# Mutating a nanobody against an actinomycete amino-acid acetyltransferase

The surface this nanobody covered on its target, an amino-acid acetyltransferase from Actinomycetes, consisted of an exposed strand edge, a neighbouring helix bearing both hydrophobic and acidic side chains, and a few flanking residues. All structures and outcomes here were computed, and none was measured.

Target sequence: MATGRILRALPSWFGLEEAVRDYVGDASVLPSYLAVSGSATIGVALVRRHFPESAELHLIAVHPDARGSGAGTLLLNAVEEDLRCAGVRLLQVKTIGASYEHEGYAQTRGFYRARGFLPVAEMRGLVWDGPTLLLVKVIAPDP

Starting nanobody: QVQLQESGGGLVQAGGSLRLSCAASGNIVVIVDMGWYRQAPGKEREFVAAIKTNGGTNYADSVKGRFTISRDNAKNTVYLQMNSLKPEDTAVYYCASTSGAYWGQGTQVTVSS

Here is the predicted structure of the unmutated complex.
């Protein structure tokens, strides 16, 4: 319910209804994180574990009405803390590559870069017919 | 910043019931998989119950059928309903994220014979 509401508020990123329904289904089975302000869910993150050493930020989204609230940072922090405690070393994310001009995705790439995600490769035709940027963050082990 | 506060502990006779609460507070709270753990004097901390953000639950064999974990995400609260309490349930009960990243301060449960 909340995942679908948030994604449908972001049609520039999630314009295909079947993709939205797929994420909603994923939210029922994948490790999920919800950002809540008062009683309202304002953000979601979904994580997929691939190997003991590596995970993927499958989805992160914040409702537009909560933009600038810090919810995205809090979601990512919670994901990273869980993964660090579980011994995961690598967190990947796929986003739209810079060769496709879009101001919103430029901001998204900036969000990840500011939080220590490093570019690995840009590939075309991976998850859509345009460019995909693969970013990876190294998660520091417990001290 | 998320802070966890347990409540509902106390002294109860064997066979009795208690309901523990674990409230998360903060301007924005991130809802994660949560659990209850307990530690009796001189023993290691042990798993009691866990609840996922999607509502899925898991229990230690020693409490199955007697304890029920639940959550109310609108209140940012996780509950542990403890029925048919036994003296061996006496412990400090902690709520925590299942990753171990966030822990409460603990609440004492004492079950008298």
């Amino acid at each position: 319910m909340a995942t679908g509401r948030i994604l449908r508020a972001l049609p520039s990123w999630f314009g295909l209804e079947e993709a939205v329904r797929d994420y909603v289904g994923d939210a029922s089975v994948l490790p999920s994180y919800l950002a809540v302000s008062g009683s309202a869910t304002i953000g979601v993150a979904l994580v997929r574990r691939h190997f003991p050493e590596s995970a993927e930020l499958h989805l992160i989204a914040v409702h537009p009405d909560a933009r600038g609230s810090g919810a995205g940072t809090l979601l990512l922090n919670a994901v990273e803390e869980d993964l660090r405690c579980a011994g995961v070393r690598l967190l990947q994310v796929k986003t739209i590559g810079a060769s496709y001009e879009h101001e919103g995705y430029a901001q998204t790439r900036g969000f990840y870069r500011a939080r220590g995600f490093l570019p690995v490769a840009e590939m075309r035709g991976l998850v859509w017919d345009g460019p995909t940027l693969l970013l990876v963050k190294v998660i520091a082990p417990d001290p | 910043q998320v802070q966890l506060q347990e409540s509902g502990g106390g002294l109860v006779q064997a066979g009795g019931s208690l309901r523990l609460s674990c409230a998360a507070s903060g301007n924005i709270v991130v809802i994660v998989d949560m659990g209850w753990y307990r530690q009796a004097p001189g023993k290691e901390r042990e798993f009691v119950a866990a609840i996922k953000t999607n509502g899925g639950t898991n229990y230690a064999d020693s409490v199955k059928g007697r304890f029920t974990i639940s959550r109310d995400n609108a209140k940012n609260t996780v509950y542990l309903q403890m029925n048919s309490l036994k003296p061996e349930d006496t412990a400090v009960y902690y709520c925590a994220s299942t990753s171990g990243a966030y822990w409460g301060q603990g609440t004492q449960v004492t079950v008298s014979s």

Numbering runs sequentially along each chain, with no antibody scheme. Initially, the binder's CDR1 paired with the target's strand at Leu34 and Val36, CDR2 met target Ser28 and Ser32, and CDR3 reached target Glu81 and Asp82. Every mutation below was in the binder, and each candidate was compared with the baseline, the best design up to that point.

## Isoleucine 28 to asparagine, tyrosine 102 to tryptophan

This candidate was predicted to bind less avidly than the baseline. Ile28 in CDR1 had packed against target Ala35, Ile42, Ser69, Ala71 and Leu74, while Tyr102 in CDR3 only grazed target Ala78 and Glu81. No reliable pose emerged. A polar amide plausibly suited that greasy pocket poorly, but either mutation could have been responsible.

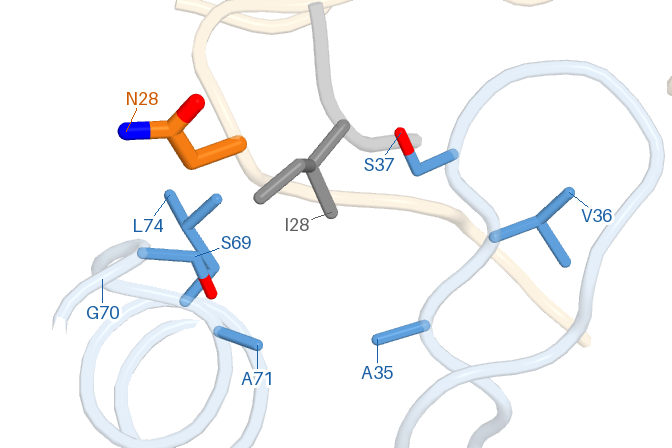
Isoleucine 28 to asparagine overlaid on the earlier pose near Ala35, Ala71 and Leu74, with the old side chain gray, the new one orange and target residues blue. The close-ups each come from a single predicted structure, whose polar contacts are dashed; the text follows the consensus of the predictions, so the two can differ.

## Valine 29 to lysine, tyrosine 102 to asparagine

These mutations lowered the binder's predicted potency. Val29 had made a backbone hydrogen bond with target Val36, which lysine could in principle keep. The candidate could not be placed with confidence, so contacts offered no explanation.

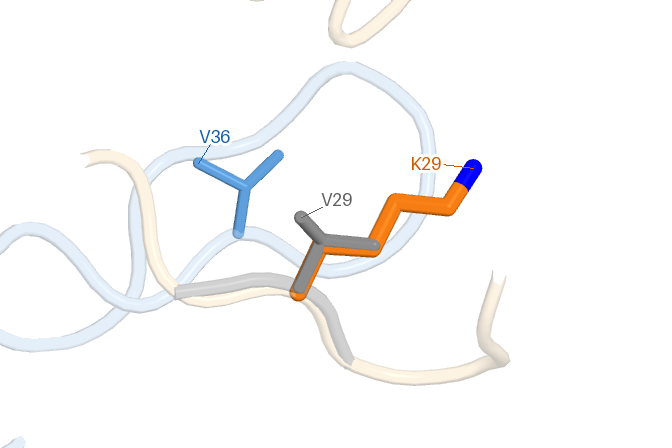
Valine 29 to lysine beside target Val36.

## Isoleucine 31 to proline

This mutation was predicted to weaken binding greatly. Ile31 had hydrogen-bonded to the backbone of target Leu34 and packed on Leu34 and Val36. The new pose was uncertain, but proline lacks a backbone NH and probably disrupted the strand pairing.

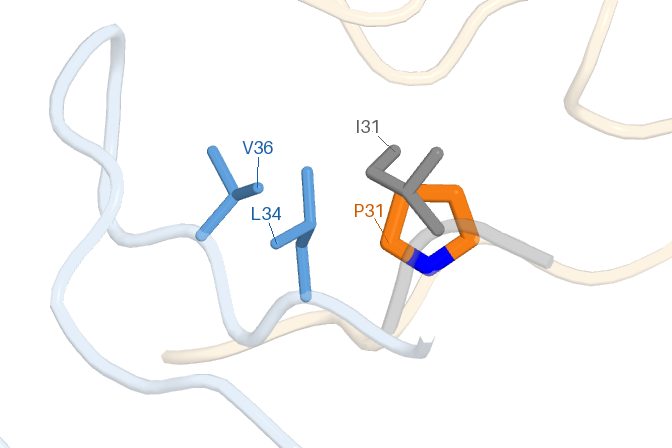
Isoleucine 31 to proline beside target Leu34 and Val36.

## Valine 30 to proline

With proline here, computed affinity fell. Val30 had rested against target Tyr33, Leu74, Leu75 and Ala78, where strand meets helix. No dependable pose remained, perhaps because proline distorted this stretch of CDR1.

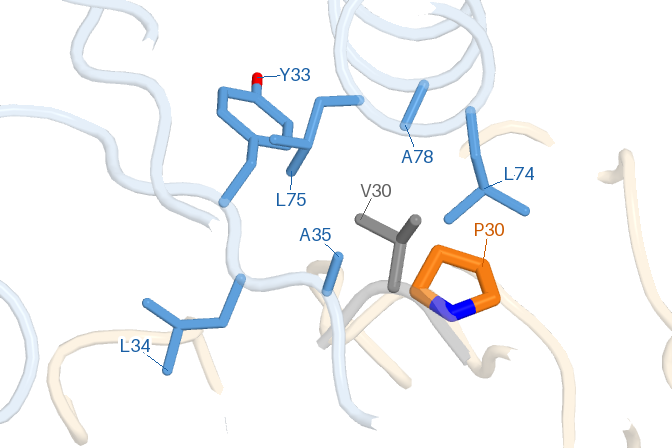
Valine 30 to proline near target Tyr33, Leu74, Leu75 and Ala78.

## Glycine 100 to proline

This candidate was expected to bind far less avidly. Gly100 had only brushed target Cys85, and the variant had no trustworthy pose. So small a contact hardly explained the drop; CDR3 may have needed a backbone shape that proline forbids.

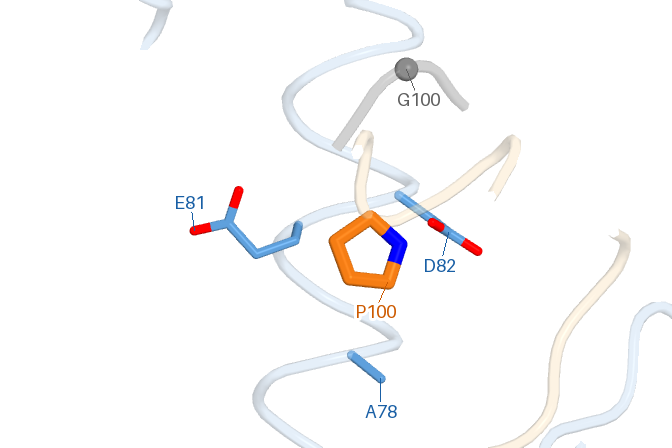
Glycine 100 to proline overlaid on the earlier pose near target Ala78, Glu81 and Asp82.

## Valine 30 to isoleucine, tyrosine 102 to phenylalanine

This pair made the binder more potent in the predictions, and both mutations entered the baseline. Ile30 kept valine's contacts and added target Ala35, while Phe102 made no consistent contact. The extra carbon probably filled the hydrophobic patch better, though neither mutation was tested alone.

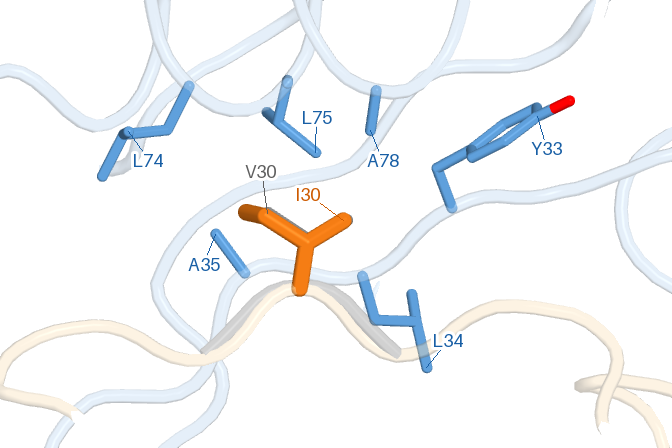
Valine 30 to isoleucine among target Tyr33, Ala35, Leu74, Leu75 and Ala78.

## Serine 99 to arginine

Arginine was predicted to weaken binding. Ser99 had hydrogen-bonded to target Asp82. Arg99 still packed there but lost the bond and approached target Arg49, where repulsion may have offset the appeal of a nearby acid. Binder Thr53 also lost its bond to the target's Ser32 backbone.

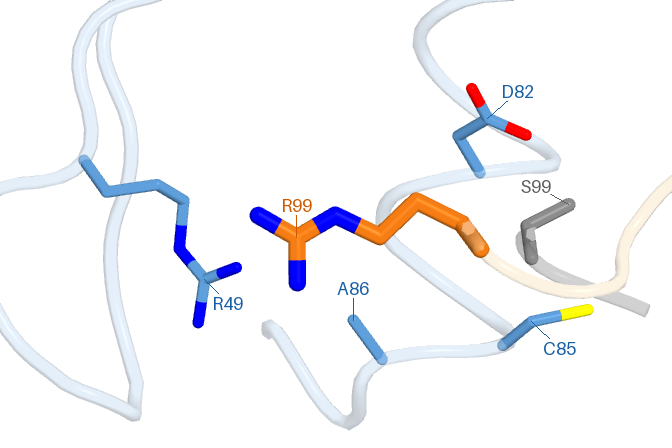
Serine 99 to arginine near target Arg49 and Asp82.

## Isoleucine 31 to glycine

Removing this side chain lowered modelled affinity. Gly31 kept the backbone bond to target Leu34 but lost the packing on Leu34 and Val36, suggesting that the side chain contributed beyond strand pairing.

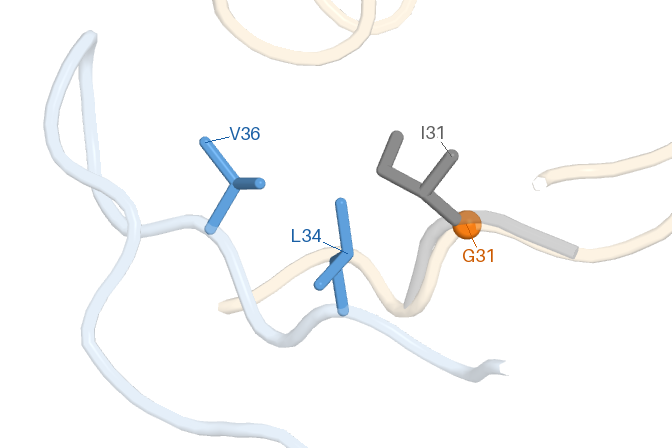
Isoleucine 31 to glycine beside target Leu34 and Val36.

## Threonine 53 to valine

This candidate was predicted to bind more avidly and became the baseline. Thr53 in CDR2 had hydrogen-bonded to the backbone of target Ser32 and packed on Ser32 and Leu34. Valine kept only the packing. Burying a hydroxyl costs interactions with water, so a methyl beside Leu34 may have been the better bargain.

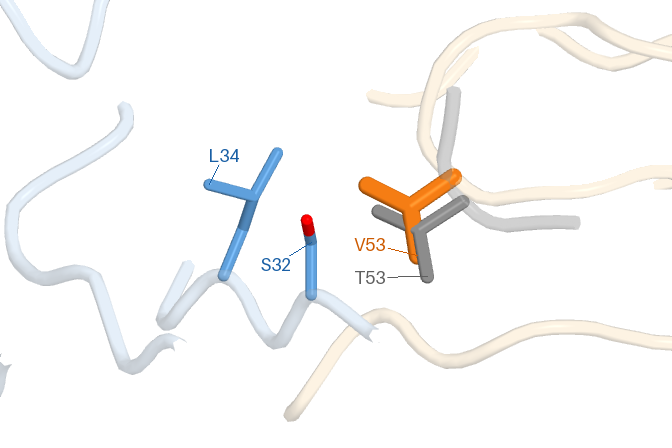
Threonine 53 to valine against target Ser32 and Leu34.

## Isoleucine 28 to serine, valine 29 to alanine

Together these sharply reduced predicted potency. Binder Ser28 made no lasting contact, although Ala29 kept the backbone bond to target Val36. The pose shifted: binder Ile30 left target Tyr33, Ile31 left Leu34, and Asn54 lost its bond to target Ser28.

Binder Asp33 gained a bond to the target's Ser32 backbone and binder Lys52 met target Ser28 and Val29, apparently without compensating. The emptied pocket was a likely cause, but the mutations were not separated.

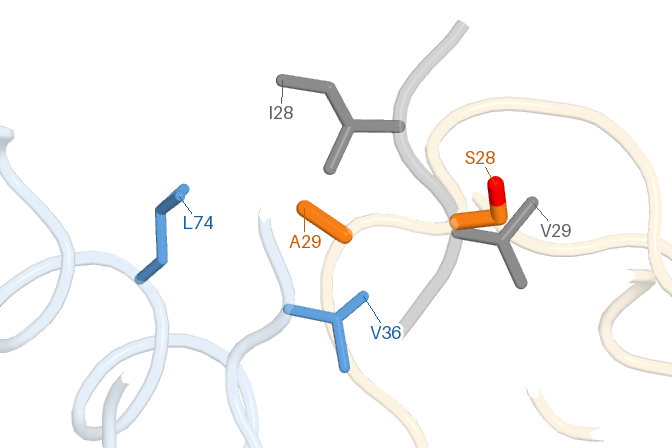
Isoleucine 28 to serine and valine 29 to alanine near target Val36 and Leu74, with the old binder overlaid on the new pose.

## Isoleucine 28 to tyrosine, serine 99 to asparagine

This combination was predicted to weaken binding greatly. Tyr28 gave up target Ala35 and Ala71 for Ser37, while Asn99 kept the bond to target Asp82 and added packing on Cys85. Binder Ile30 lost target Tyr33, and framework Ala74 lost target Ser39. The ring may have been too bulky, though asparagine's share was unknown.

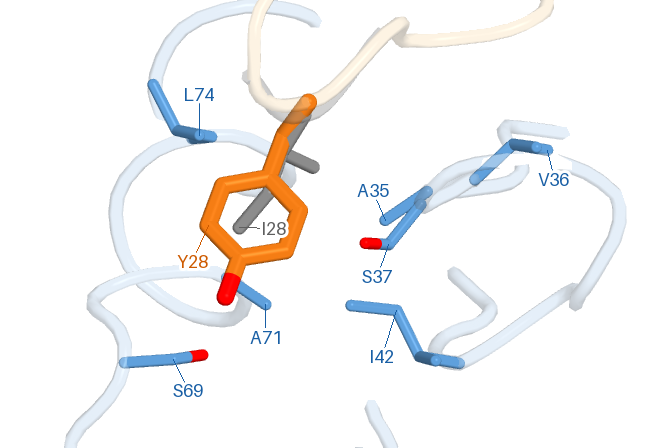
Isoleucine 28 to tyrosine near target Ala35, Ser37, Ile42, Ala71 and Leu74.

## Isoleucine 28 to phenylalanine

With phenylalanine alone, computed affinity fell steeply. Like tyrosine, it traded target Ala35 and Ala71 for Ser37, and binder Ala74 again lost target Ser39. With no hydroxyl or second mutation involved, this pointed to the ring fitting poorly.

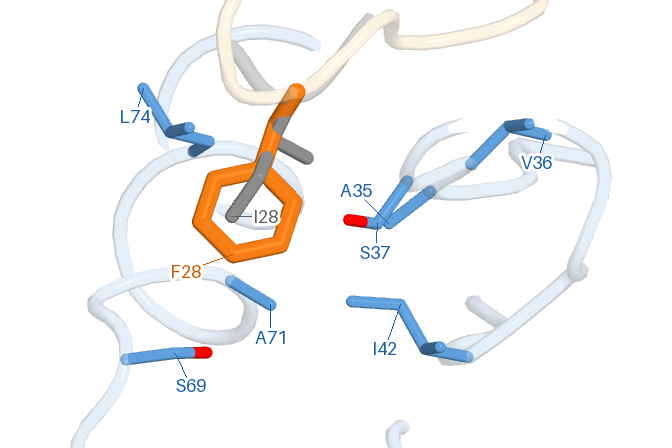
Isoleucine 28 to phenylalanine near target Ala35, Ser37, Ile42, Ala71 and Leu74.

## Isoleucine 28 to proline

This candidate was expected to bind about as avidly as the baseline and was not kept. Pro28 held target Ile42, Ala71 and Leu74, exchanging Ala35 and Ser69 for Ser37. Binder Asn27 gained a hydrogen bond to target Ser37, while Ile30 lost Tyr33. A compact nonpolar residue seemed acceptable here, perhaps helped by the new bond.

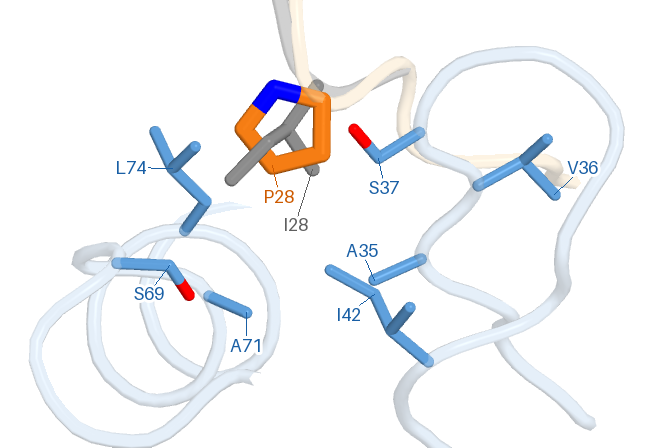
Isoleucine 28 to proline near target Ser37, Ile42, Ala71 and Leu74.

## Phenylalanine 102 to histidine

Histidine raised predicted potency and was carried forward. Phe102 had scarcely reached target Asp82, whereas His102 packed on target Glu81 and hydrogen-bonded to it. A ring able to donate a hydrogen bond to a carboxylate likely suited this acidic patch, and histidine made one that the original tyrosine had not.

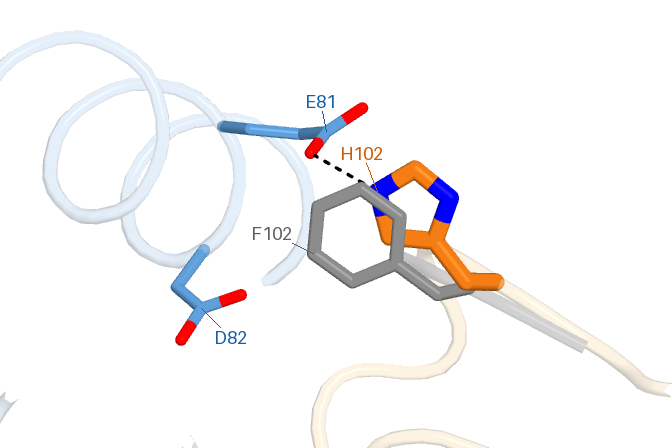
Phenylalanine 102 to histidine near target Glu81 and Asp82.

## Valine 53 to threonine

This reversal was predicted to weaken binding. Thr53 regained the bond to the target's Ser32 backbone and still packed on Ser32 and Leu34. The preference for valine thus held in a second background, suggesting that the bond did not repay the cost of the hydroxyl.

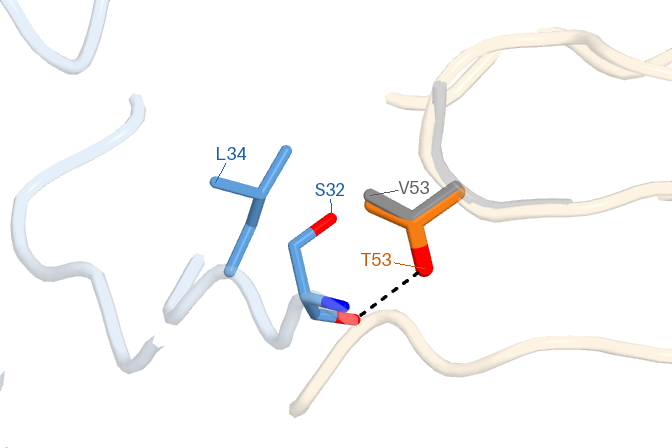
Valine 53 to threonine against target Ser32 and Leu34.

## Valine 29 to leucine

With leucine, modelled affinity dropped. The backbone bond to target Val36 survived, but binder Ile28 lost its packing on target Ala35. Beta-branched valine may have held the strand shape better, although the contacts did not settle this.

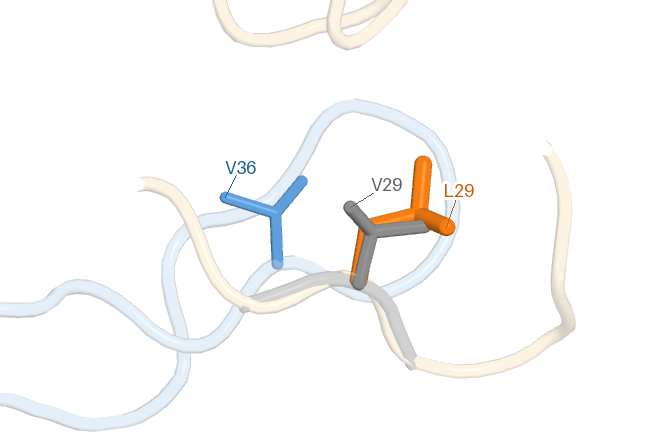
Valine 29 to leucine beside target Val36.

## The final design and what the target wants

The best design carried valine 30 to isoleucine, threonine 53 to valine and tyrosine 102 to histidine. It had a confidently modelled interface and was predicted to bind far better than the start.

Final nanobody: QVQLQESGGGLVQAGGSLRLSCAASGNIVIIVDMGWYRQAPGKEREFVAAIKVNGGTNYADSVKGRFTISRDNAKNTVYLQMNSLKPEDTAVYYCASTSGAHWGQGTQVTVSS

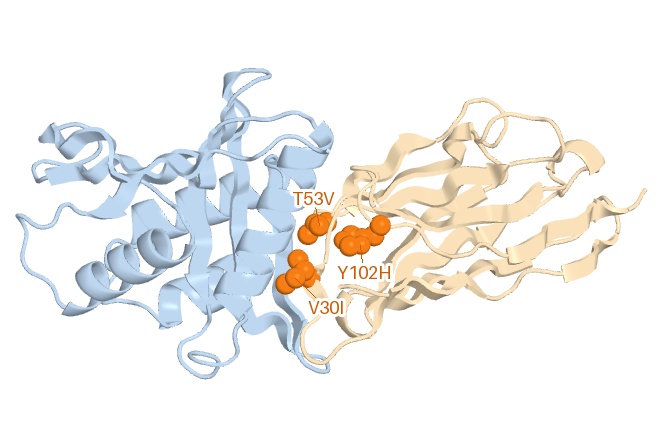
The final complex, with the target pale blue, the binder pale orange and side chains differing from the start as orange spheres.

The predictions favored a CDR1 paired with the target's strand through the backbones of binder Val29 and Ile31, with aliphatic side chains supplying the packing. That meant isoleucine or proline at binder position 28 against target Ile42, Ala71 and Leu74, isoleucine at 30 between strand and helix, and isoleucine at 31 over target Leu34 and Val36. In CDR2 they favored nonpolar valine at 53, and in CDR3 hydrogen-bond donors facing the target's acids, with Ser99 at Asp82 and His102 at Glu81.

They disfavored aromatic rings at binder position 28, and probably small polar residues there too, along with leucine at 29, glycine at 31, arginine at 99, and proline at 30, 31 or 100.